An arginine in a loop of bacterial NADPH-dependent 7-cyano-7-deazaguanine reductase, flanked by an aspartate and a valine, marked the site approached by a 119-residue nanobody. Around it lay a strand carrying both hydrophobic and acidic side chains, and a loop bearing a glutamine. The structures and binding effects described here were model predictions, and experiments might show otherwise.

Target sequence: MSDTASFRDTLEVFENPAPTRNFTIEHHCPEFTSVCPKTGQPDYGTIVFTYVPDRVCVELKSLKMYLQKFRNEGIFYEQVTNRILDDFVAVVQPRKVTVESKWTPRGGLNSNIIVTYPDEA

Starting nanobody, numbered sequentially along its chain: QVQLVESGGGLVQAGGTLKLSCAASGSISLIINMAWYRQAPGKQRELVASIEGLDRIEYADSVKGRFTISKDNAENTLYLRMNSLKPEDTAVYYCKATQLKGYKLYDYWGQGTQVTVSS

Here is the predicted structure of the unmutated complex.
């Protein structure tokens, strides 16, 4: 069984210093890599988190370590981007968050995957 | 160590009202979420109502409009006011608290209080 369900245990949080204010945090994480499940080749990209915290904010060293756990994971762009959203929401419990994955070009194609919590109705 | 003690359960006729209390004690700083869950015989424990973060309140669809969750921060006590009770509300009701300790979130549960609604 893949242990990727436990990857979220890597994420740490700290108390939001301004919980009565709605402010937006962006984290640009440019060194993301995973493995293409079809070809076995590495995929490279940037993960961008844009969120409004509630009671806690994500701790940045832990976010870096969390993302690094995917480096050998055979997972499609769409799968990993949705997994990252689900893990972030479960741990950080933000008022809202958008996770965008931006992948380096392959064969003349660029891919961007954008997922948002809460989900749009 | 967070200790949660529920009270206020009992037997009530359908259409009646109960108010549950959950007193939190011990090392209670930085409790960021509190909630009521319930478990009927032979069923899974389910969320009834929660207060998450600063002010986000949620209710299960089955209790919306009938139940009200509230919290007294000075007394560290969570409440659930239950109106228009139905036999299907019969369950053990549990209090849950989530605490930030260091850099991790921890969940604590009470022992539960029985609510029985007779028809």

In the starting complex, CDR1 set L30 against target E15 and I32 against the arginine, R55, while N33 hydrogen-bonded to target Q93. CDR2 reached the target's loops through L54 and R56, and CDR3 ran along target residues D9 to E15. Each variant was made from the best design so far, called the template, and compared with it.

L100W was predicted to weaken binding greatly. The CDR3 leucine had rested on target F14 and E15, and with tryptophan no reliable pose emerged. The indole may have been too large for that surface.

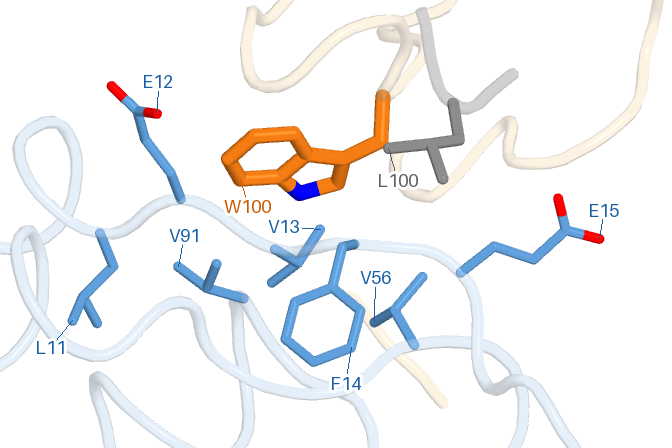
L100W near target V13, F14 and E15, with the old side chain gray, the new one orange and target residues blue. Only one of the repeated predictions is pictured each time, with dashes for its possible hydrogen bonds; only those that persist from model to model count as bonds in the text.

K104H was flagged by the model as probably much looser than the template. The lysine had hydrogen-bonded to the backbone of target D9 and L11 and lain against E12. The variant could not be placed with confidence, perhaps because histidine lacks lysine's reach and dependable charge.

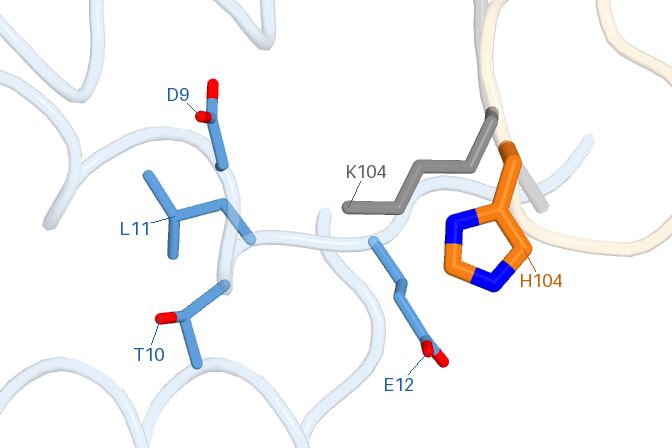
K104H beside target D9, T10, L11 and E12.

L100N with Y103K appeared highly detrimental to predicted binding. Y103 had covered target E12, F14 and E59 while pairing its backbone with V13. Both edits removed side chains that had lain on target F14, a plausible reason why no convincing complex formed, though their effects could not be separated.

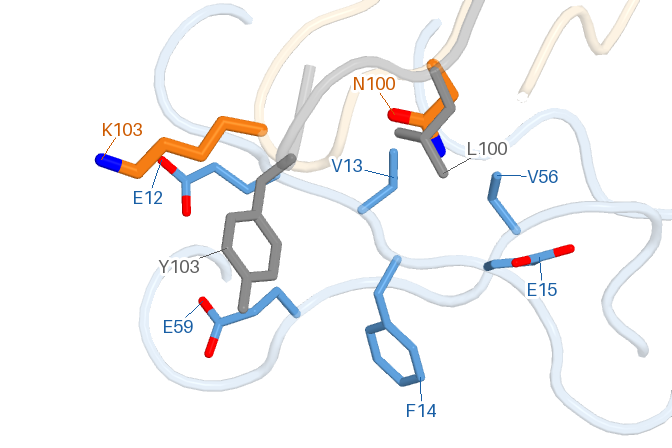
L100N and Y103K, laid onto the earlier pose, near target E12, F14, E15 and E59.

Predicted affinity for the target after I31Y was sharply reduced. This CDR1 isoleucine had only grazed target R55, and the variant had no dependable pose, so the contacts did not explain the loss.

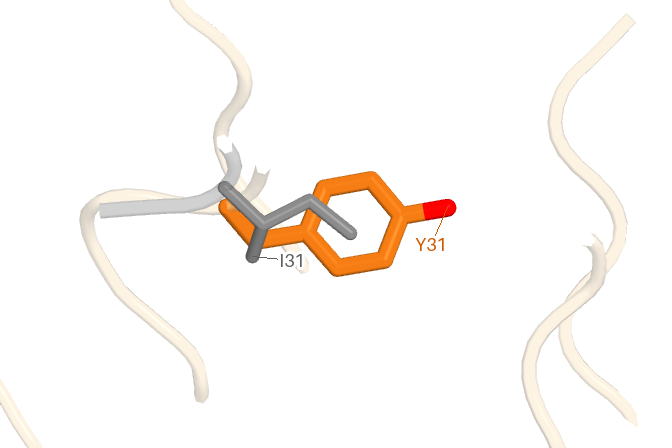
I31Y, with no target residue close enough to be drawn.

Modeling suggested that G53N with L105D loosened binding greatly. G53 in CDR2 had brushed target D54 and R55, and L105 in CDR3 had leaned on target V13. The variant's pose was uncertain. Either crowding at the former glycine or a carboxylate beside the valine could have been responsible.

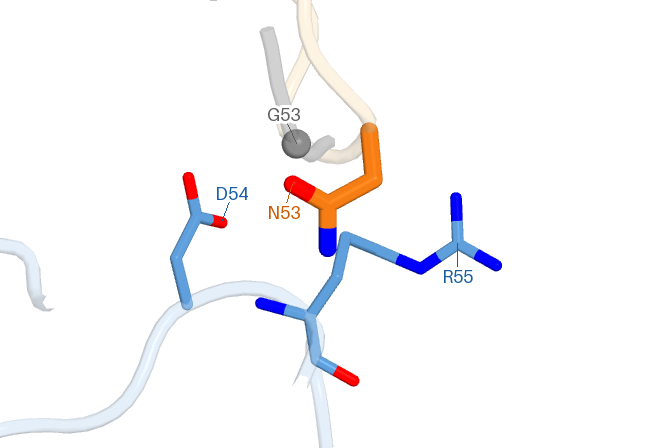
G53N, laid onto the earlier pose, beside target D54 and R55.

L54R with Y106K was predicted to improve binding greatly. The CDR2 leucine had touched target P19 and T20 and made a backbone hydrogen bond to target D54. Arginine kept that bond and added a salt bridge to the same aspartate, with hydrogen bonds to target N22 and the P19 backbone, although it lay against the like-charged target R95. Elsewhere, binder D55 gained a salt bridge to R95, and the I31 backbone bonded to target R55.

Position 106 made no steady contact before or after, so the polar network was the likelier cause, but neither edit was tested alone. Both entered the template.

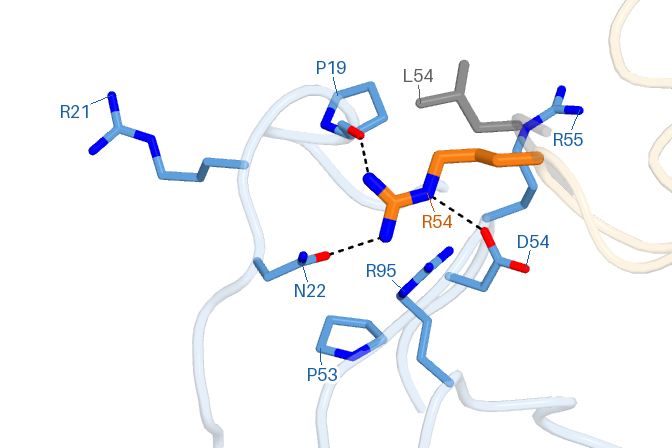
L54R among target P19, N22, D54, R55 and R95.

N33Y was flagged as probably far looser in the model. The small amide had hydrogen-bonded to target Q93, and with tyrosine no trustworthy pose was found. The ring may have been hard to accommodate among this template's other side chains.

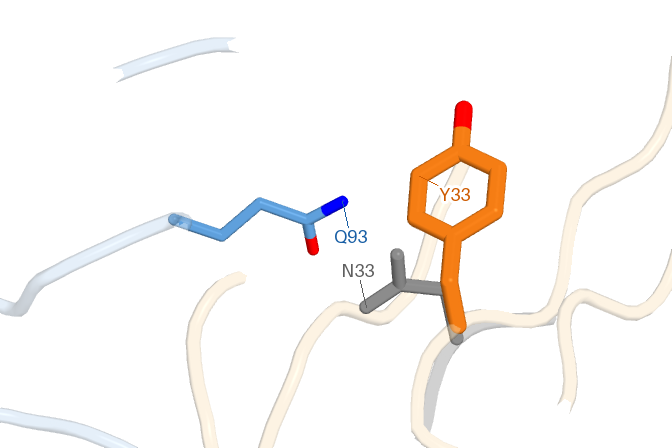
N33Y, laid onto the earlier pose, beside target Q93.

E52I appeared beneficial to predicted binding and was carried forward. The CDR2 glutamate had skimmed target D54, and isoleucine made similarly light contact with D54 and Q93. Its neighbors gained more: binder R54 settled against target R55, and binder R56 hydrogen-bonded to the backbone of target Q93 and P94. Removing a negative charge near the aspartate may have let the loop seat more closely.

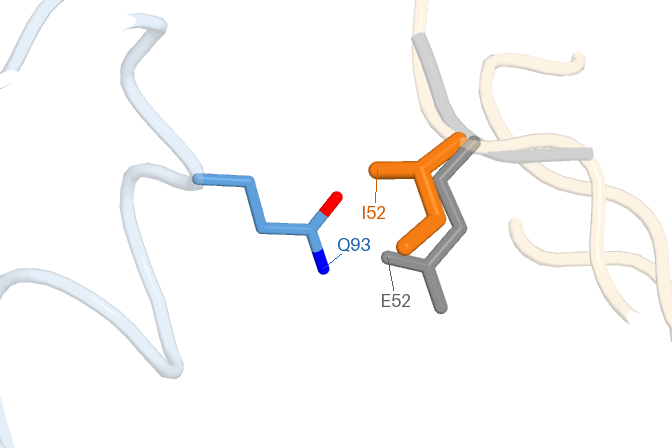
E52I beside target Q93.

Computed affinity after L30Y, R54P and L100I was greatly reduced, and no reliable pose remained. Proline could not reproduce the arginine's polar network and would restrict the CDR2 backbone. The other edits reshaped side chains that had lain on target E15, so the cause stayed unresolved.

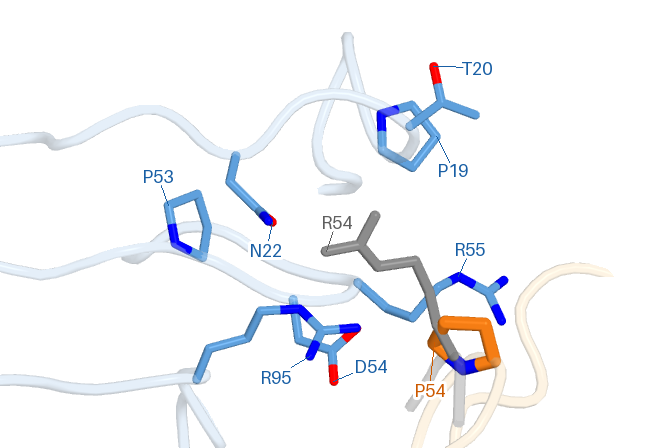
R54P, laid onto the earlier pose, near target P19, N22, D54 and R95.

The modeled complex suggested that N33Y, repeated on the template containing I52, loosened binding. This time the ring found a place against target Q93, with a hydrogen bond to the V92 backbone. However, the asparagine's bond to Q93 was gone, binder R54 no longer lay on target R55, and K104 lost its bond to target L11. The new contacts apparently did not repay those losses.

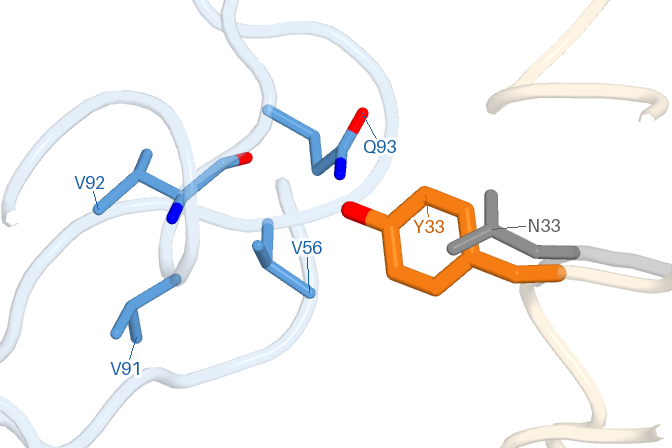
N33Y near target V56, V91, V92 and Q93.

L30I was predicted to have essentially no effect on binding, and the template kept leucine. Both isomers rested on target E15, which seemed indifferent to where the side chain branched.

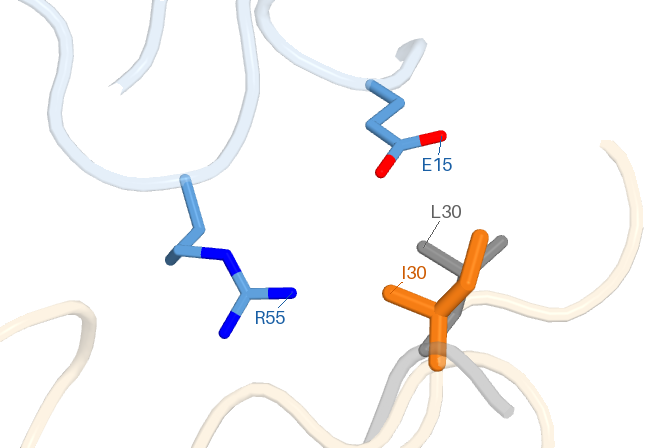
L30I beside target E15 and R55.

N33K with R54V was flagged by the model as probably looser than the template. Lysine preserved a hydrogen bond to target Q93, whereas valine made no lasting contact, giving up the arginine's interactions with target P19, N22 and D54. The short side chain was the more visible liability, though lysine may have contributed.

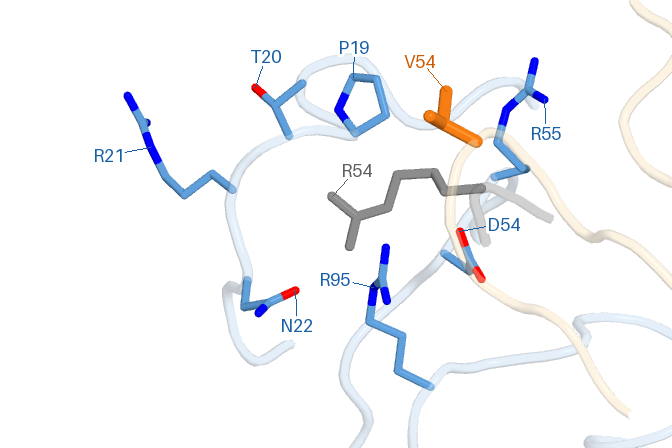
R54V near target P19, N22, D54, R55 and R95.

R56T, L100Y and K104D together appeared severely detrimental to predicted binding, leaving no credible pose. Binder R56 had formed a salt bridge with target D54 besides bonding to the backbone of Q93 and P94, a span that threonine could hardly cover. Aspartate brought negative charge toward an acidic stretch of the target, and tyrosine added bulk near target F14. Any of these could have mattered.

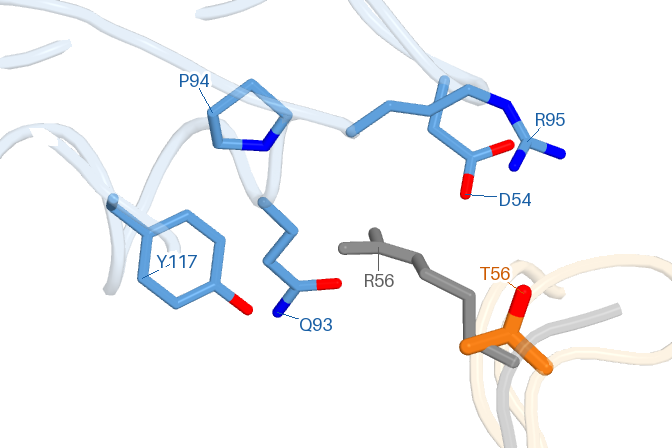
R56T, laid onto the earlier pose, near target D54, Q93, P94 and R95.

Expected affinity after R56N and L105V fell steeply. Both edits shortened contacting side chains, one aimed at target D54, Q93 and P94, the other at target V13. Lost reach and charge were plausible causes, but the variant could not be positioned well enough to tell.

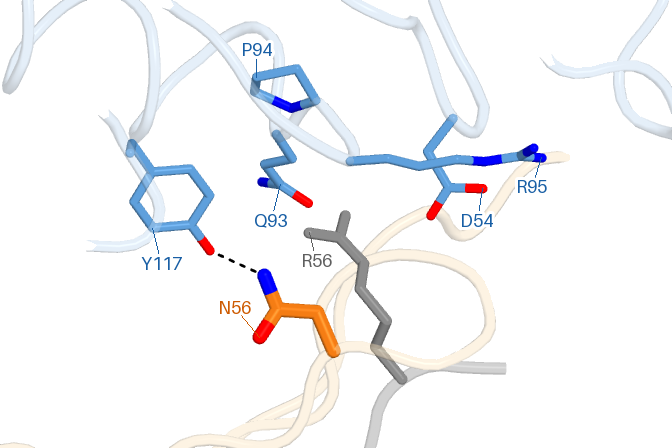
R56N near target D54, Q93, P94 and Y117.

The modeled complex suggested that I31G, I32A and Y103F loosened binding greatly. Phenylalanine retained target E12 and the backbone pairing with V13, but lost F14 and E59. Alanine only brushed target R55 and Q93, although the glycine backbone bonded to R55. The pose shifted, bringing L100 onto target V56 while parting L30 from target E15 and breaking the bonds between binder R54 and target D54. Trimming both loops at once may have removed support for the original orientation.

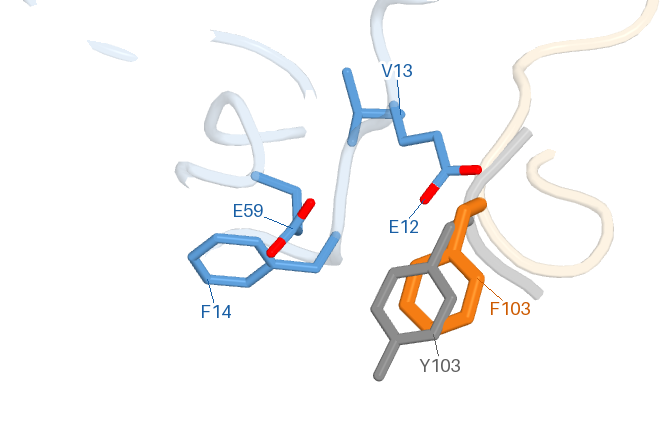
Y103F beside target E12, V13, F14 and E59.

I52L was predicted to leave binding about the same and was not adopted. Leucine, like isoleucine, scarcely reached target D54. Binder R54 lost its packing on target R55 at no evident cost.

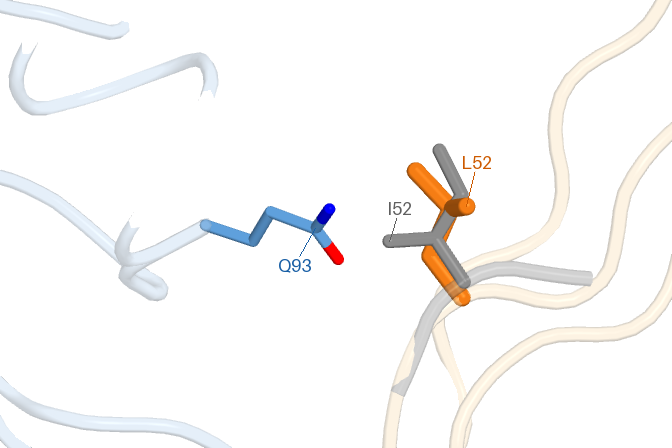
I52L beside target Q93.

I32L, N33Y and R54L were flagged by the model as probably tighter than the template, and all were carried forward. L32 lay against target R55 and bonded to it through the backbone, while Y33 spanned R55 and Q93. The restored L54 gave up the salt bridge but kept the backbone bond to target D54 and rested on P19, T20 and R55. The I52 backbone gained a bond to target Q93, and L100 lost contact with target V13.

All three new side chains thus met the target arginine, whose long aliphatic stem and flat head suit nonpolar and aromatic neighbors. Since N33Y alone had twice been unfavorable, its value probably depended on the accompanying edits.

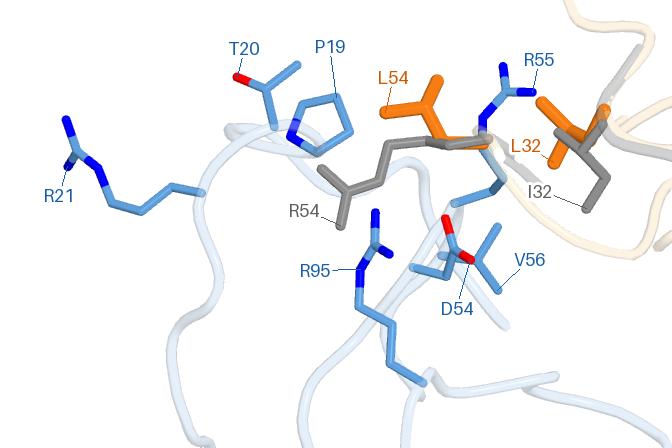
R54L and I32L near target P19, T20, D54, R55 and V56.

L30I with Y33F appeared detrimental to predicted binding. Phenylalanine left target R55 and only skimmed Q93, L32 lost its hold on R55, and I52 lost its bond to Q93. New contacts, including I30 on target R55 and L105 on target V91, did not compensate. The earlier neutrality of L30I pointed toward the missing hydroxyl, although that comparison came from another template and Y33 had shown no hydrogen bond to the target in this one.

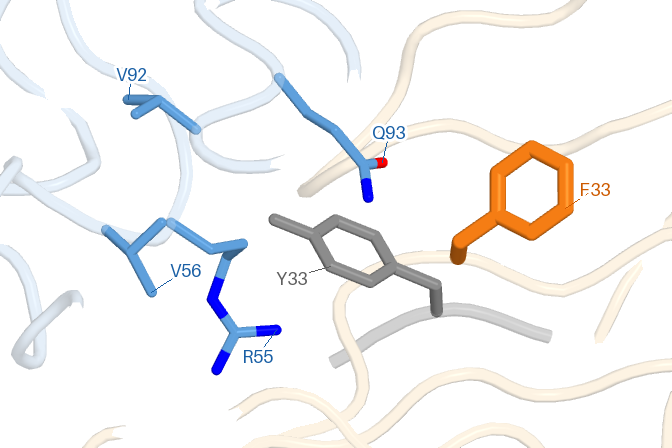
Y33F near target R55, V56, V92 and Q93.

Predicted affinity after Y33A and G53K was much reduced. Alanine still touched target R55 but no longer Q93, and lysine formed a salt bridge with target E15 in a shifted pose. The backbone hydrogen bonds from binder L32, I52 and L54 all disappeared, apparently outweighing the new ion pair and some fresh packing.

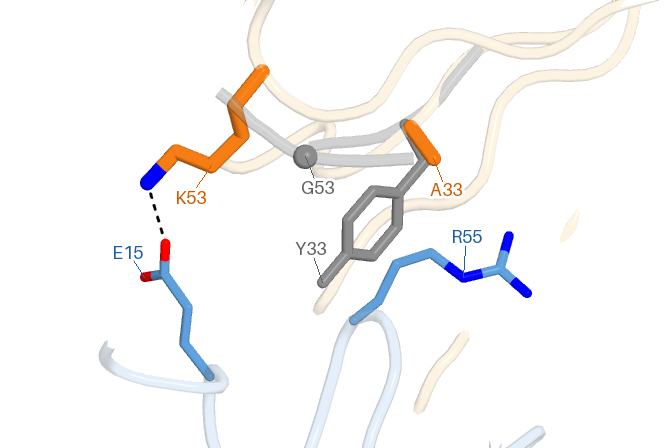
Y33A and G53K near target E15 and R55, with the old binder laid onto the new pose.

The best design overall came from the I32L, N33Y and R54L variant. It differed from the start by I32L, N33Y, E52I and Y106K, had a confidently modeled interface, and was predicted to bind far better than the starting nanobody.

Final sequence: QVQLVESGGGLVQAGGTLKLSCAASGSISLILYMAWYRQAPGKQRELVASIIGLDRIEYADSVKGRFTISKDNAENTLYLRMNSLKPEDTAVYYCKATQLKGYKLKDYWGQGTQVTVSS

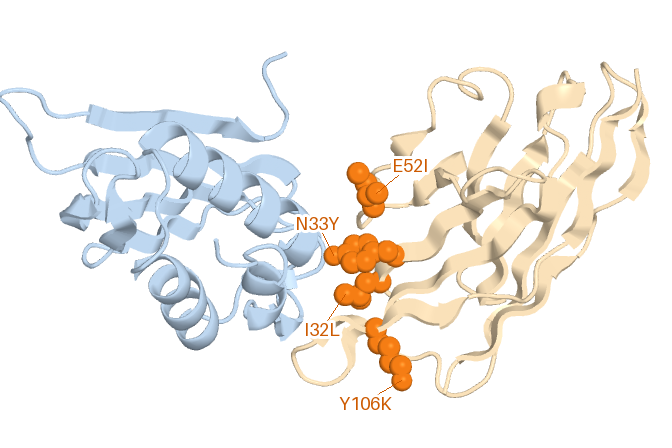
The whole final complex, with the target pale blue, the binder pale orange and side chains that differ from the start shown as orange spheres.

Along the target's D9 to E15 stretch, the predictions favored the original CDR3 contacts: leucines at 100 and 105 for F14 and V13, tyrosine at 103 for packing and backbone pairing, and lysine at 104 for the backbone of D9 and L11. Around target R55 and Q93, they favored L32, Y33 and L54 as a set, with arginine at 54 also serving when I32 and N33 were present. Binder position 56 suited an arginine able to reach target D54 and the Q93 and P94 backbone, while binder D55 paired with target R95. Positions 30 and 52 accepted either leucine or isoleucine.

The predictions disfavored bulky aromatics at binder positions 31 and 100, histidine at 104, and tyrosine at 33 on its own. They also went against combinations that put acids in the CDR3 contacts, replaced G53, shortened R56, or placed valine or proline at 54. Above all, they favored side chains that fitted together while preserving the backbone hydrogen bonds across the interface.